# Designing a minibinder against a LacI regulatory protein

The binder covers a patch of helices and neighbouring loops that mixes hydrophobic, polar and positively charged side chains. This surface belongs to the target, a LacI regulatory protein from Methyloversatilis. All structures and outcomes here are computed rather than measured, so they may be mistaken.

Target sequence: MTPEARALFDRALGEHGAVEVARRLGYRNHTIVSLIAAGKYQANTDRFGAKVLAAFGVVRCPHLGGEIPRADCAGHALRSVPTSSPEKLRHWVACQACPHKPAAPAKESA

Starting binder, 68 residues: SMFYEVDLYDAETNDGVMVEVETDELTPEEVGRLALAFLRAQGKKRPKVDVFYTEDGEDTYQEFSDDN

Each variant is compared with the parent sequence, the best design so far. Target residues are always labelled as such; all others are the binder's.

## The binder's sheet and the surface it faces

Q: D50 hydrogen-bonds to target Y41, while D59 touches target T31 and L35 and hydrogen-bonds to target S34. What do D50K and D59Y do?

A: The variant greatly underperforms in silico, with no reliable binding arrangement. Charge reversal or added bulk could be responsible.

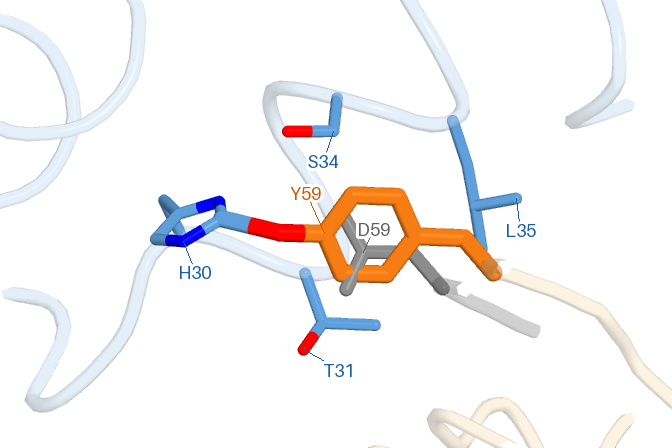
D59Y near target T31, S34 and L35, with the old side chain gray, the new one orange and target residues blue. These views use one predicted model apiece and draw its polar contacts as dashes; the text follows the consensus of the predictions, so the two can differ.

Q: Y9 rests against target R47, and M18 against target Y27. How do Y9F and M18L fare?

A: A weaker binder is expected. Both contacts persist and E5 gains a hydrogen bond to target N29, but N14 loses one to target R47, which may explain the decline.

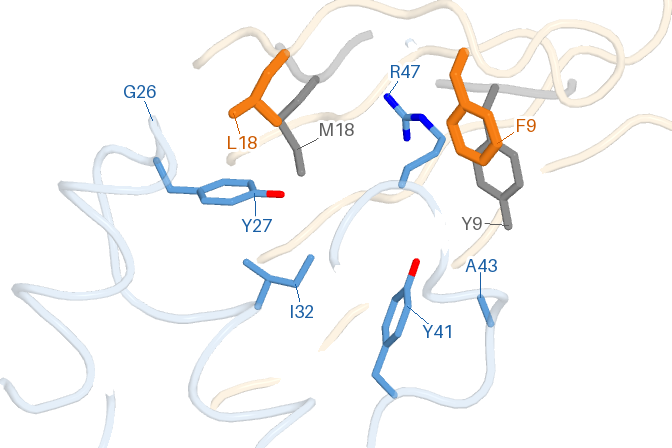
M18L and Y9F with target Y27 and R47.

Q: On strand 4, E58 forms a salt bridge with target K40, beside D59's hydrogen bond to target S34. What follows from E58Y and D59L?

A: The pair underperforms badly in silico, and its placement is uncertain. Removing both carboxylates probably sacrifices those polar links.

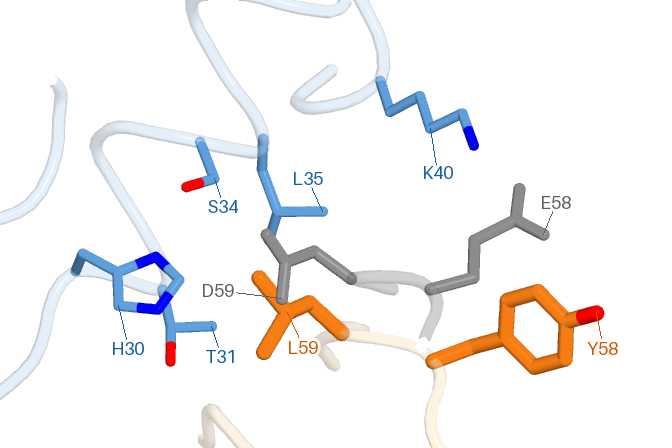
E58Y and D59L near target S34, L35 and K40.

Q: N14 hydrogen-bonds to target R47, and Y61 lies against target L35 and Y41 while bonding to the backbone of target Q42. What about N14T with Y61W?

A: This is expected to be a weaker binder. No dependable arrangement emerges; threonine may lack reach, or tryptophan may need too much room.

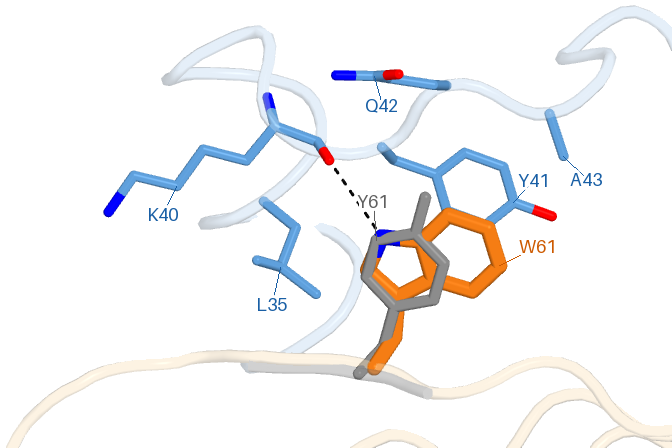
Y61W beside target L35, Y41 and Q42.

Q: E5 hydrogen-bonds to the backbone of target R28 and N29, and Y9 touches target R47. What happens with E5K and Y9D?

A: In silico, the variant underperforms by a wide margin and finds no clear position. Lysine cannot accept backbone hydrogen bonds as glutamate does, though losing the ring at position 9 may also matter.

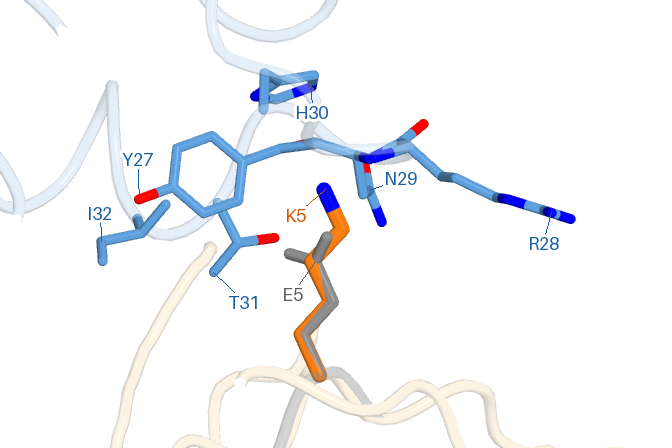
E5K, overlaid on the parent's pose, near target R28 and N29.

## The hydrophobic patch and its borders

Q: F52, on strand 3, nestles among target T31, I32, L35 and Y41, while Y9 meets target R47. How do Y9R and F52Q compare?

A: A much weaker binder is expected, with no trustworthy docking. Glutamine probably suits this greasy patch poorly, and arginine may repel target R47.

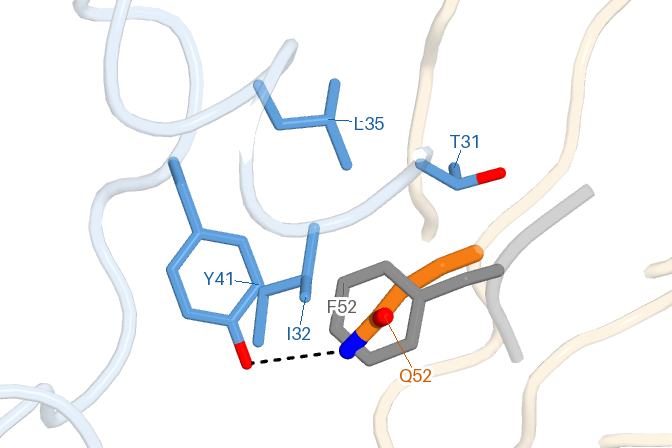
F52Q among target T31, I32, L35 and Y41.

Q: F3 touches target N29, and D50 bonds to target Y41. What comes of F3Y and D50E?

A: The variant underperforms in silico. Both substitutions are conservative, and the modelled complex is too uncertain to explain the result.

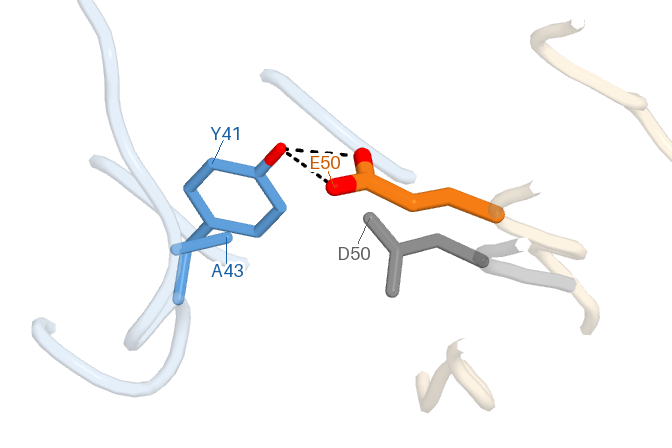
D50E near target Y41 and A43.

Q: D7 forms a salt bridge with target R47, and F52 covers the hydrophobic patch. What do D7E and F52Y bring?

A: Together they greatly underperform in silico, leaving the binding mode unresolved. Burying tyrosine's hydroxyl is one plausible cost, although the substitutions are not separated.

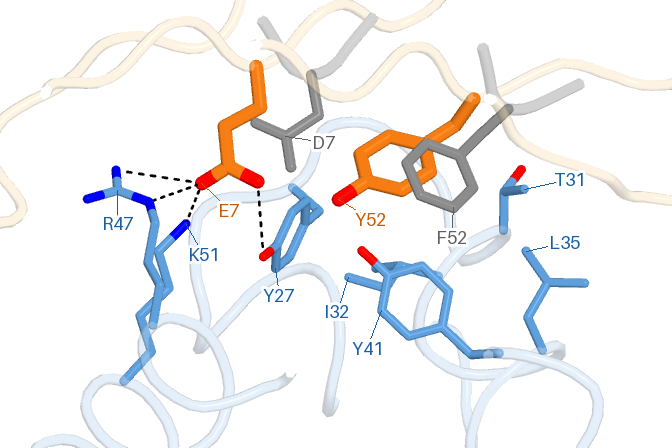
F52Y and D7E with target I32, L35, Y41 and R47.

Q: With F3 against target N29 and E58 paired with target K40, what is the effect of F3W and E58S?

A: The result is expected to be a weaker binder. W3 leans on target R28, S58 has no lasting partner, and E20 loses its salt bridge to target R28. New contacts with target Y27 and T31 apparently do not repay the lost charge pairs.

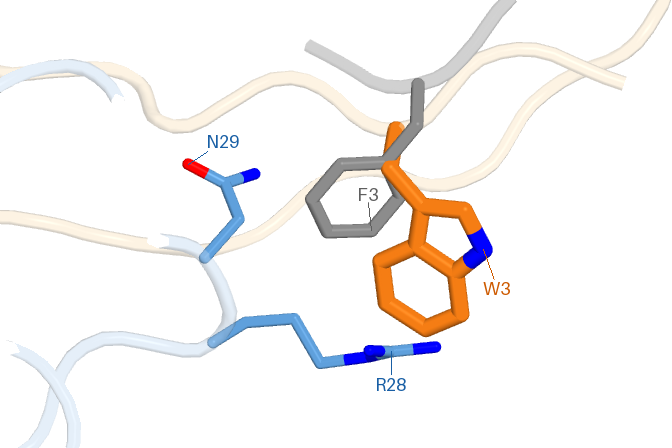
F3W beside target R28 and N29.

## Around the target's Y41 to R47 stretch

Q: D7 and E20 form salt bridges with target R47 and R28, respectively. How do the neutralizing substitutions D7N and E20N fare?

A: They underperform in silico. N7 only grazes target Y41, and N20 touches target R28 without a salt bridge. Target R47 also loses Y9's packing and a hydrogen bond from N14, suggesting that the charges help organize this arrangement.

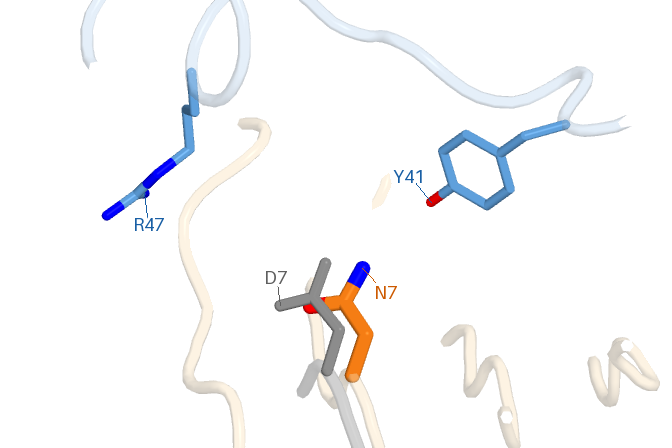
D7N with target Y41 and R47.

Q: Y9 and N14 both engage target R47, while F52 sits on the hydrophobic patch. What about Y9W, N14D and F52Y?

A: A far weaker binder is expected, and it cannot be placed reliably. Tyrosine at position 52 is again a suspect, but either accompanying substitution could contribute.

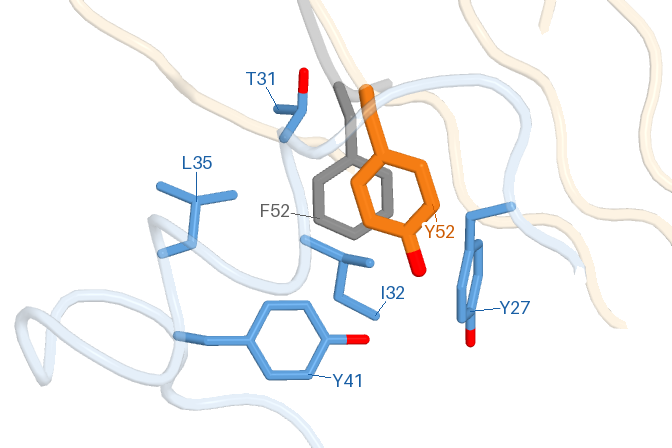
F52Y among target T31, I32, L35 and Y41.

Q: N14, on strand 2, bonds to target R47, while L34, in the binder's helix, has no regular target contact. What follows from N14R and L34I?

A: This variant outperforms in silico and becomes the parent sequence. The binder shifts: R14 lies against target A43 and hydrogen-bonds to the backbone of target Q42, A43 and N44. D7 and Y9 leave target R47, and D7 bonds to target Y41. Arginine's grip on the loop is a likely reason, though an indirect effect of I34 remains possible.

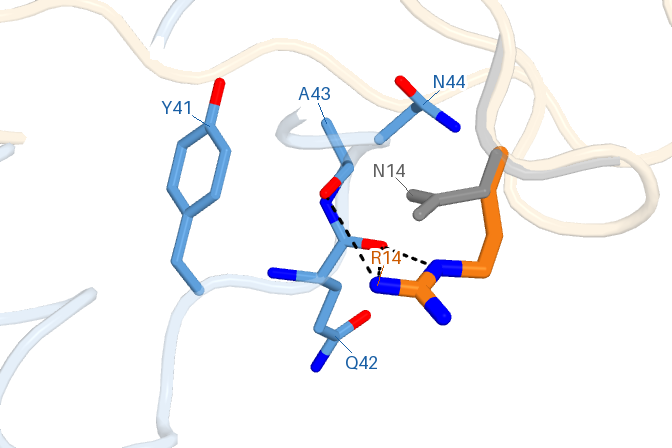
N14R near target Q42, A43 and N44, with the old binder overlaid on the new pose.

Q: In this parent, G16's backbone bonds to target R47, and K48 bonds to target Q42. What do G16W and K48T do?

A: They underperform severely in silico, with no convincing fit. Tryptophan may crowd a close backbone approach, and threonine may fall short of target Q42.

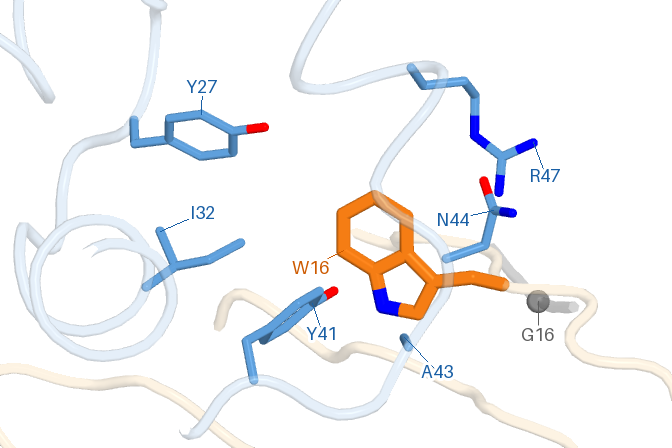
G16W, overlaid on the parent's pose, near target Y27, N44 and R47.

Q: Y9 now rests on target Q42 and A43, V17 skims target R47, and D50 only brushes target Y41. How do Y9F, V17F and D50L compare?

A: The variant is expected to be a stronger binder, and all three substitutions carry forward. L50 packs against target Y41, while F9 and F17 keep their predecessors' contacts. Leucine against an aromatic ring plausibly helps, but its contribution is not isolated.

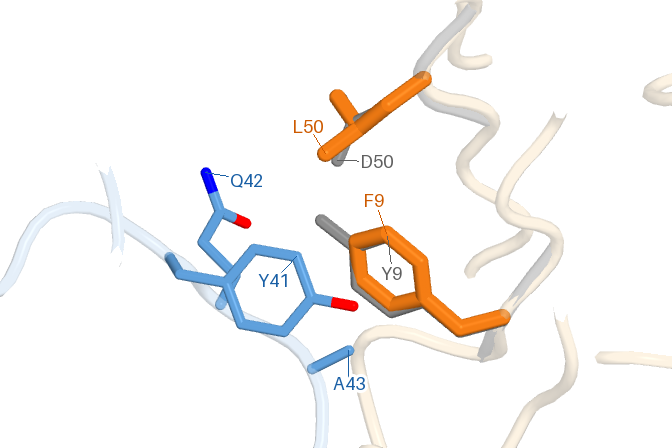
Y9F and D50L beside target Y41, Q42 and A43.

Q: F3 now lies against target R28, and F9 against target Q42 and A43. What happens with F3E and F9M?

A: A much weaker binder is expected. E3 gains a salt bridge to target R28 and M9 touches target Y41 and A43, but G16 loses its backbone bond to target R47. The rigid rings may position the sheet better than their flexible replacements.

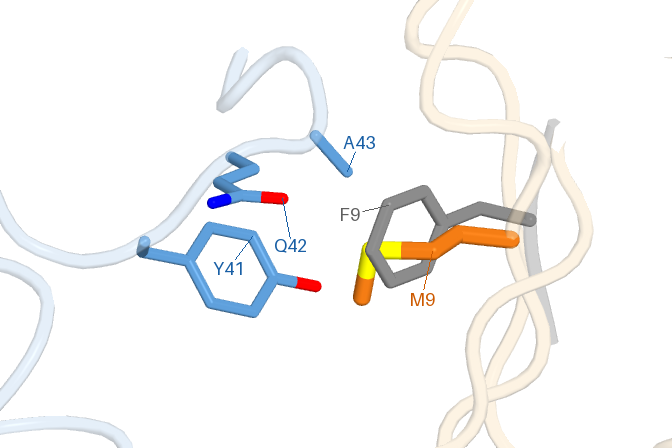
F9M near target Y41, Q42 and A43.

Q: D7 touches and hydrogen-bonds to target Y41, while helical E30 has no consistent target partner. What comes of D7E and E30Q?

A: The pair outperforms in silico and joins the parent sequence. E7 keeps its hold on target Y41 and also reaches target A43. F52 gains packing with target Y41, and D59 and E63 gain hydrogen bonds to target T31 and Q42, respectively. Glutamate's extra length may help; its earlier poor showing came with F52Y and a different parent.

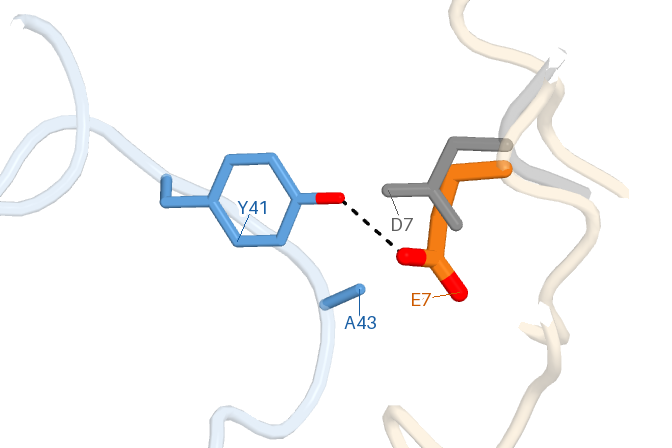
D7E beside target Y41 and A43.

## Beyond the interface edge

Q: Neither F64, on strand 4, nor S65, in the following loop, regularly touches the target. What do F64I and S65D change?

A: The variant performs about the same in silico, so the parent sequence stays. Neither new residue engages the target, which probably explains the tie.

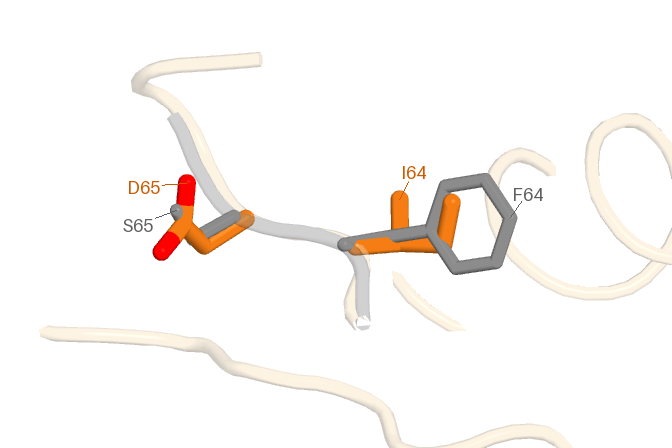
F64I and S65D, with no target residue close enough to draw.

## The whole interface

The best design carries D7E, Y9F, N14R, V17F, E30Q, L34I and D50L. It is expected to be a much stronger binder than the start, and its interface is modelled with confidence.

Final sequence: SMFYEVELFDAETRDGFMVEVETDELTPEQVGRIALAFLRAQGKKRPKVLVFYTEDGEDTYQEFSDDN

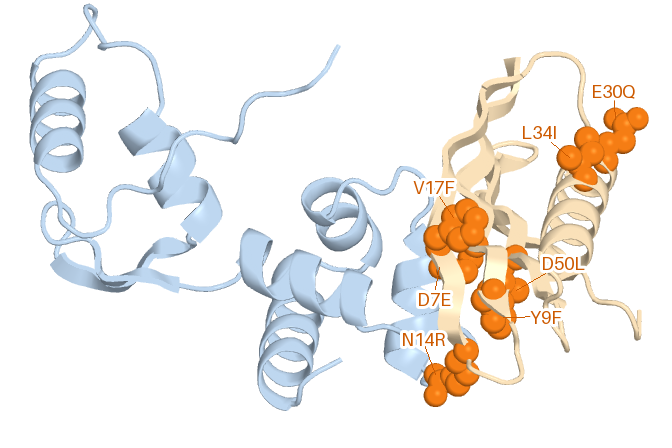
The final complex, with the target pale blue, the binder pale orange and side chains that differ from the start as orange spheres.

The predictions favor a hydrophobic centre: F52 against target I32, L35 and Y41, flanked by M18, L50 and Y61. Phenylalanines at positions 3 and 9 cover the target's loops. Around these, the favored polar residues are E5 and R14 for the target's loop backbones, E7 for target Y41, K48 for target Q42, and D59 near target H30 and T31. Glycine at position 16 appears to let the backbone approach target R47.

Because substitutions come in groups, individual preferences remain inferences. Still, the predictions argue against polar groups at position 52, charge reversal at 5, bulk at 16, hydrophobic replacements at 59, and loss of the rings at 3 and 9.